# Editing a nanobody against a fungal Myb-like domain

The target was a Myb-like domain-containing protein from Paxillus rubicundulus Ve08.2h10, or possibly one domain of it, and the site was a largely helical surface.

Target sequence: MSPSQAPTSAPVSWSLADVNVLIDEVIAQQAKAGDGLNFRPSVWTSISACPGLSKPVKGGPKTGKSCREKWKRVR

Starting nanobody: QVQLQESGGGLVQAGDSLRLSCTTSGSISNIIVVGWFRQAPGEEREFGASIRSDGGTRYADSVKGRFTISRDNAKNTVYLQMNSLKAEDTAVYYCAALRRESPDSGYYIAYWGQGTQVTVSS

Backbone model:
Amino acid sequence: MSPSQAPTSAPVSWSLADVNVLIDEVIAQQAKAGDGLNFRPSVWTSISACPGLSKPVKGGPKTGKSCREKWKRVR
Amino acid sequence: QVQLQESGGGLVQAGDSLRLSCTTSGSISNIIVVGWFRQAPGEEREFGASIRSDGGTRYADSVKGRFTISRDNAKNTVYLQMNSLKAEDTAVYYCAALRRESPDSGYYIAYWGQGTQVTVSS
């Protein structure tokens, strides 16, 4: 018996502080979104570059994709 | 459904203060952040300030130190206190709220007010 699937990339870690930065960046970006409900990938890339997001000590960096995916989970 | 109503705009002199109000009503329990934005004629709309449900605030560099965002939960109202107003602060000011529509689905909706005019004469 072996693990059927192991992640091939490091998972992205999201602290409470990171989540708060994501919330602040998403509302700030609403000004740029035109009609506003779906951001283009370049907007998510810009959010991922925000200096308030923690840098990884271990695990993967935050990317536009990971920010968009985390936003789907913000409560 | 969420309704936002801005009020408090008007004509003032440079150096004056003005307080804007954004009153929210309707299904407001899952609003996670409220923000103020502004749009001057011929310009793109720009972010001014925001306040999260946990009380955390953020300001655009152009207004830091002059504007303060705050909230009165009993009145369901978010305020923008604008001090040391300048002619370049002349704009229509809008409030917006992000509401999480389902706890686990990842969907949110942005709601916008109709705007209130602020005019700063020199």

Both chains were numbered sequentially, without antibody-specific numbering. The site ran from polar N20 and D24 across hydrophobic I23 and I27 to Q30, W71 and V74. All structures and effects on binding were computed rather than measured. Each mutant was made from, and compared with, the best design so far, called the parent sequence.

## S50->R and Y108->H

Carrying S50->R and Y108->H, the modelled complex appeared less stable than with the parent sequence. Binder S50 in CDR2 had grazed target D24 and I27, while Y108 in CDR3 had rested against target W71. The mutant could not be placed reliably, leaving its contacts unknown.

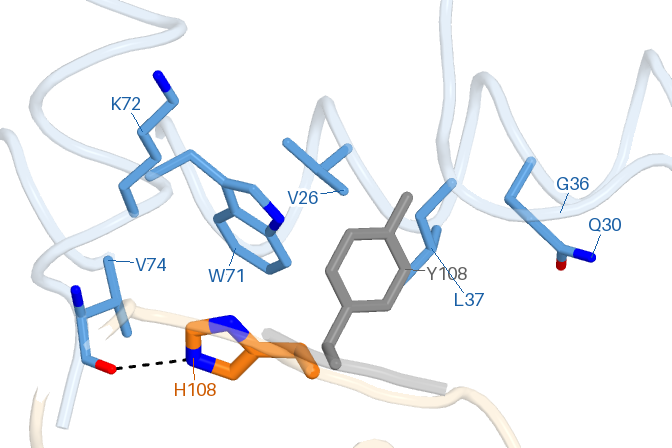
Y108->H near target W71 and V74, with the old side chain gray, the new one orange and target residues blue. The close-ups each come from a single predicted structure, whose polar contacts are dashed; only those that persist from model to model count as bonds in the text.

## R52->W and Y108->I

Predicted affinity following R52->W and Y108->I turned out far lower. Binder R52 in CDR2 had hydrogen-bonded to target N20 and formed a salt bridge with D24. The new pose was uncertain, but losing that charge or the aromatic ring beside target W71 could have contributed.

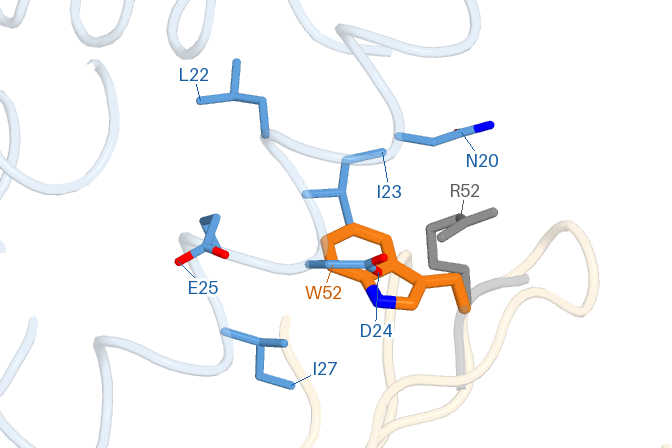
R52->W overlaid on the parent pose, beside target N20, I23 and D24.

## V33->W and I109->F

V33->W and I109->F were predicted to render the nanobody far less potent at binding. Binder V33 in CDR1 had nestled against target I23 and I27, and I109 in CDR3 had brushed target L37. No dependable pose emerged, perhaps because one or both rings needed too much room.

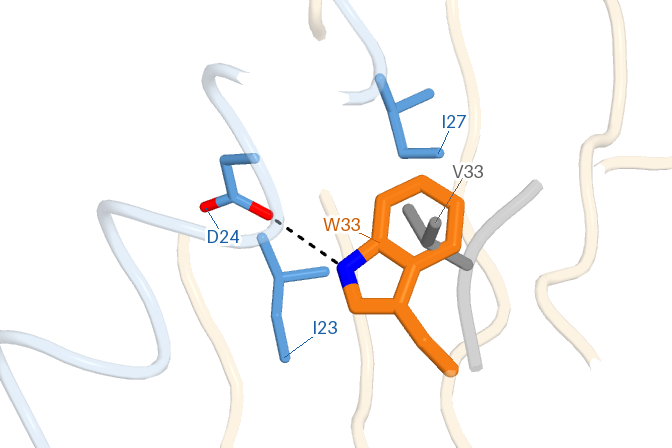
V33->W with target I23, D24 and I27.

## G35->R

With G35->R, the modelled complex appeared much less stable. Binder G35 in CDR1 had only skimmed target I27. The mutant's placement was unresolved, but a long, charged side chain probably suited this hydrophobic spot poorly.

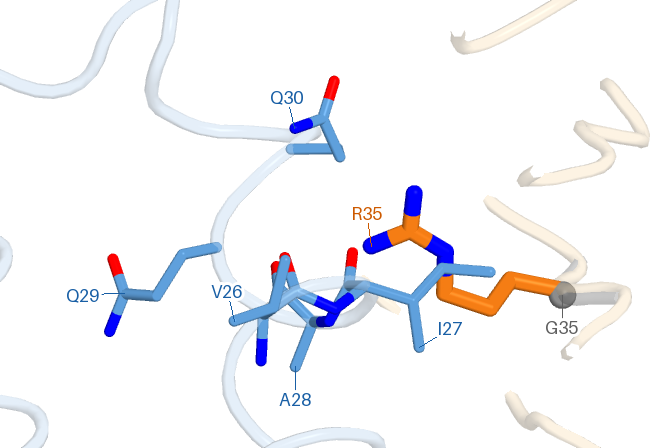
G35->R overlaid on the parent pose, near target I27 and Q30.

## V34->A and G35->I

Computed affinity following V34->A and G35->I was far lower. Both CDR1 residues had lightly touched target I27, and their replacements could not be located reliably. Since isoleucine is hydrophobic, bulk at position 35 may have been a problem even without charge, although V34->A could also have contributed.

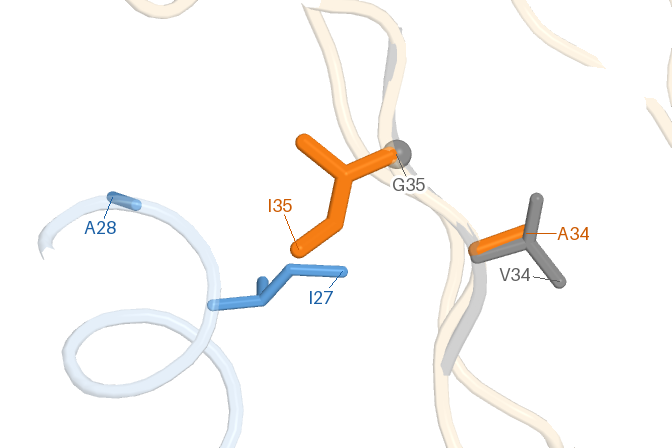
V34->A and G35->I overlaid on the parent pose, near target I27 and A28.

## R52->L

R52->L rendered the nanobody a far less potent binder in the prediction. No trustworthy pose was obtained. Leucine offered hydrocarbon for target I23 but could not reproduce arginine's bonds to N20 and D24, suggesting that packing alone was insufficient.

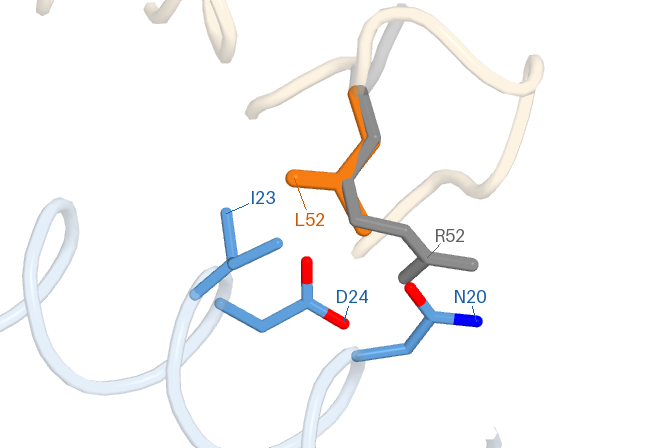
R52->L overlaid on the parent pose, with target N20, I23 and D24.

## R52->S

Carrying R52->S, the computed complex appeared far less stable, and its geometry was again uncertain. Serine can form hydrogen bonds, but was probably too short to span target N20 and D24 or cover I23 as arginine had.

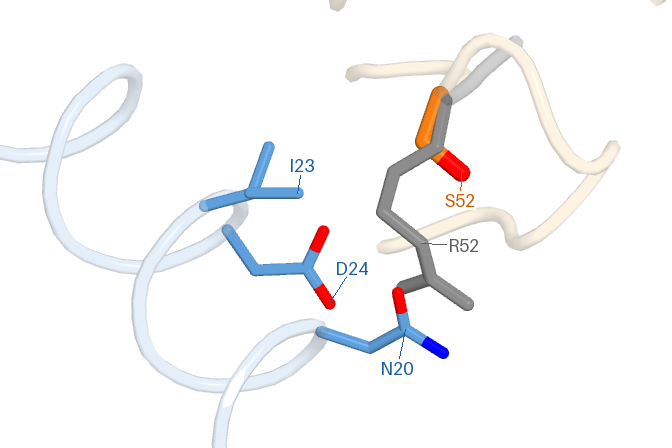
R52->S overlaid on the parent pose, with target N20, I23 and D24.

## S105->Y and A110->P

Predicted affinity following S105->Y and A110->P turned out higher, and both CDR3 edits entered the parent sequence. Binder P110 kept alanine's contact with target Q30 and extended it to G36 and L37. Binder Y105 brushed target K72 and R73, where serine had made no consistent contact, and binder I32 newly met target I23. Proline may have added packing while stiffening the loop, but neither edit was tested alone.

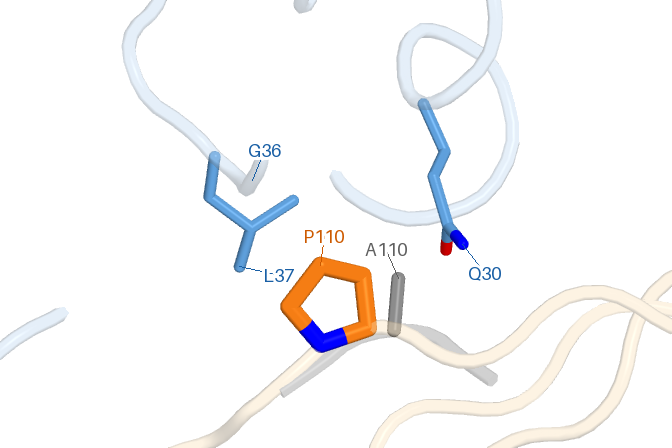
A110->P with target Q30, G36 and L37.

## S50->A and G106->I

S50->A and G106->I were predicted to make the nanobody much less potent at binding. Binder A50 still grazed target I27 but no longer D24. In CDR3, I106 leaned against target K72 in place of glycine's backbone hydrogen bond to it. Binder R58 also lost its hydrogen bond to the target D24 backbone. The added packing apparently did not compensate, though the decisive loss was unclear.

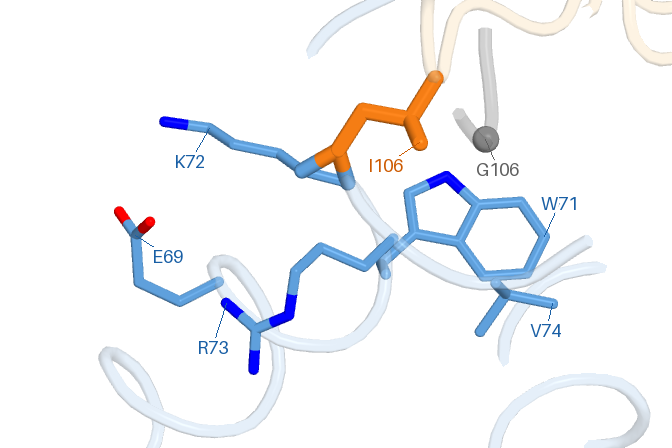
G106->I beside target W71, K72 and R73.

## V33->I and R52->H

With V33->I and R52->H, the modelled complex appeared less stable. Binder I33 retained contact with target I23 and I27, while H52 hydrogen-bonded to target N20 and D24 without arginine's salt bridge. In the binder framework, E44 gained a salt bridge to target K32, F47 shifted from target A28 to D24, and F37 left target A31. Binder R58 lost its bond to the target D24 backbone. This rearrangement could not be assigned to either edit.

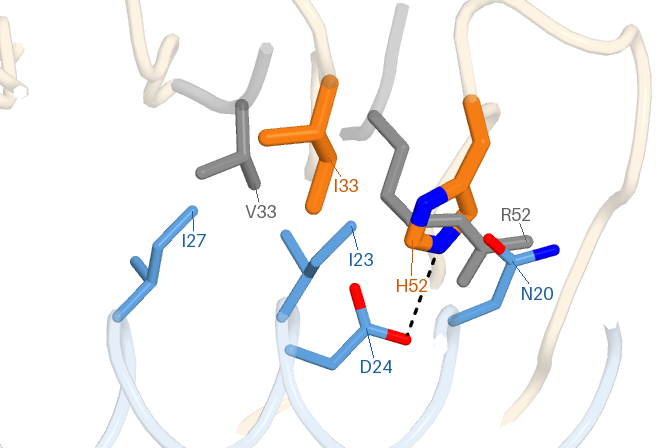
V33->I and R52->H with target N20, I23, D24 and I27.

## R58->S and L98->E

Computed affinity following R58->S and L98->E was far lower. Binder R58 in CDR2 had engaged target D24 and formed a salt bridge with E25, while L98 in CDR3 had sat among target I27, Q30, L37 and W71. The new pose was unreliable, but burying a carboxylate in that mostly nonpolar setting was one plausible cost.

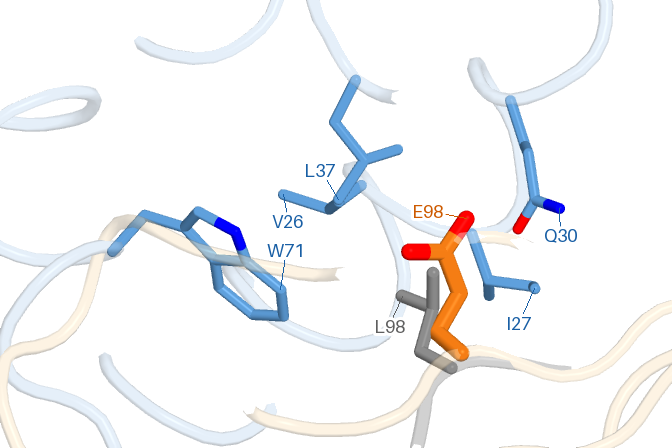
L98->E overlaid on the parent pose, among target I27, Q30, L37 and W71.

## S50->I and P110->T

S50->I and P110->T left the nanobody with far less predicted binding potency. Its placement was unresolved. Isoleucine may have crowded target D24 and I27, or threonine may have forfeited proline's fit against target Q30, G36 and L37.

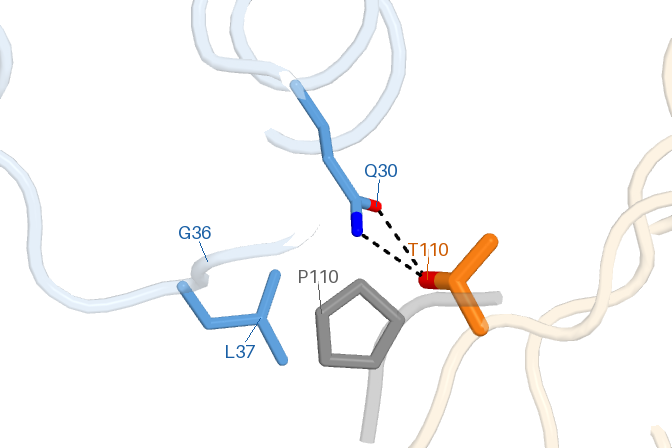
P110->T with target Q30, G36 and L37.

## G35->F and Y105->Q

Carrying G35->F and Y105->Q, the modelled complex appeared much less stable, with no dependable pose. Binder Y105 had only skimmed target K72 and R73. Given the earlier replacements of binder G35, crowding near target I27 seemed the likelier cause, though the pairing left this unproven.

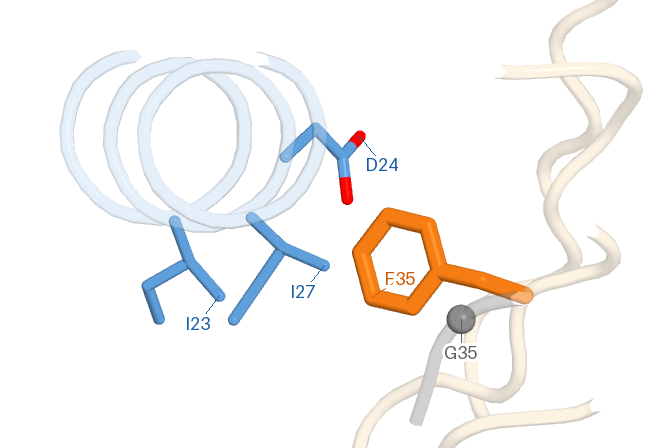
G35->F near target I23, D24 and I27.

## G106->P

Predicted affinity following G106->P turned out higher, and the edit joined the parent sequence. Glycine's backbone hydrogen bond with target K72 gave way to a light touch, so the contacts did not explain the gain. Proline may have held CDR3 in a favorable shape, as isoleucine would not.

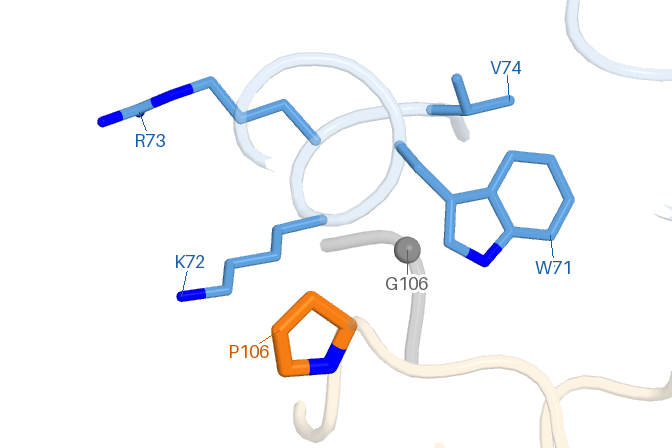
G106->P beside target W71, K72, R73 and V74.

## R52->H and R58->N

R52->H and R58->N were predicted to render the nanobody more potent at binding, and both were retained. The arginines' salt bridges disappeared, but binder H52, N58 and S50 all hydrogen-bonded to target D24, with H52 also bonding to N20. Binder F47 moved from target A28 to D24 and W112 reached target I27, while F37 and L98 lost touch with target A31 and V26, respectively. Because H52 had fared worse alongside I33 and R58, its value probably depended on its neighbors.

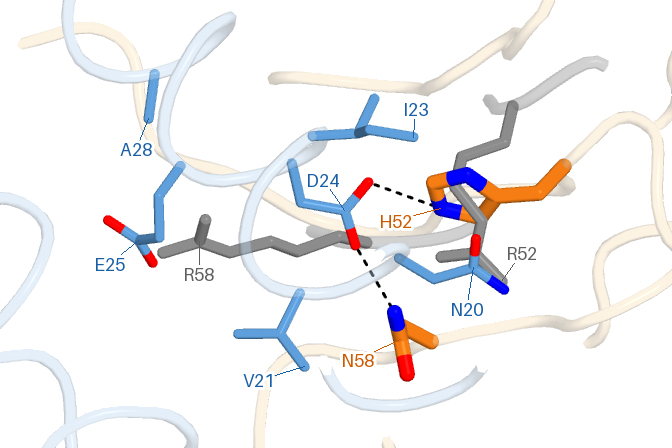
R52->H and R58->N with target N20, I23, D24 and E25.

## L98->F

With L98->F, the computed complex appeared far less stable than with the parent sequence. Leucine had bridged target I27 and W71, whereas phenylalanine kept only I27. Binder Y108 also lost its packing and hydrogen bond with target V74, and W112 left target I27. The larger, rigid ring probably displaced neighboring contacts.

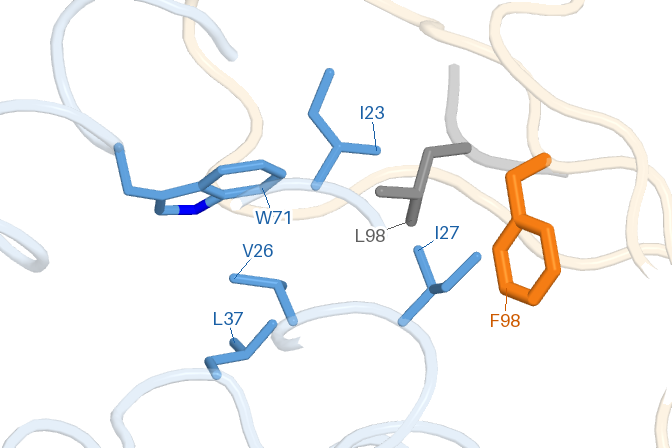
L98->F among target I27, L37 and W71.

## The final design

The best design carried R52->H, R58->N, S105->Y, G106->P and A110->P, and its predicted binding was far better than that of the starting nanobody.

Final sequence: QVQLQESGGGLVQAGDSLRLSCTTSGSISNIIVVGWFRQAPGEEREFGASIHSDGGTNYADSVKGRFTISRDNAKNTVYLQMNSLKAEDTAVYYCAALRRESPDYPYYIPYWGQGTQVTVSS

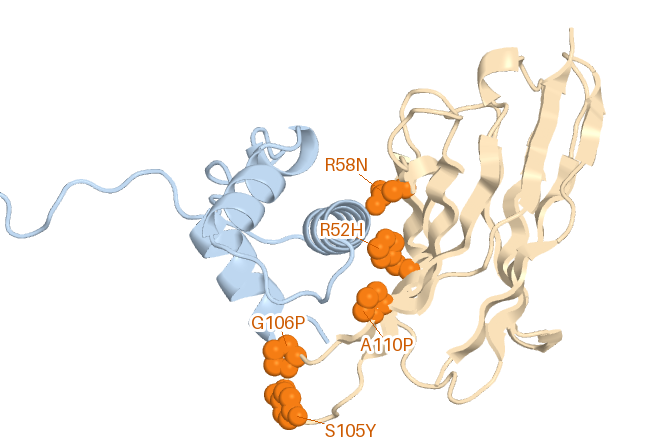
The final complex, with the target pale blue, the binder pale orange and side chains differing from the start as orange spheres.

## What the predictions favored

At target N20 and D24, the predictions favored a hydrogen-bond network from binder S50, H52, D54 and N58. Histidine with asparagine outperformed the original arginines, whereas leucine or serine at position 52 was strongly disfavored.

Across target I23, I27 and W71, they favored moderately sized aliphatic side chains at binder I32, V33 and L98, flanked by aromatic F37, Y108 and W112. In CDR3, they favored proline at 106, beside target K72, and the pairing of Y105 with P110, the latter against target Q30. Binder R100 and Y108 supplied hydrogen bonds to the target V74 backbone.

The clearest changes to avoid were bulky residues at binder position 35 and phenylalanine at 98. Enlarging residue 33 or 50, replacing Y108 and placing a charge at 98 were also disfavored, although each was tested only alongside another edit.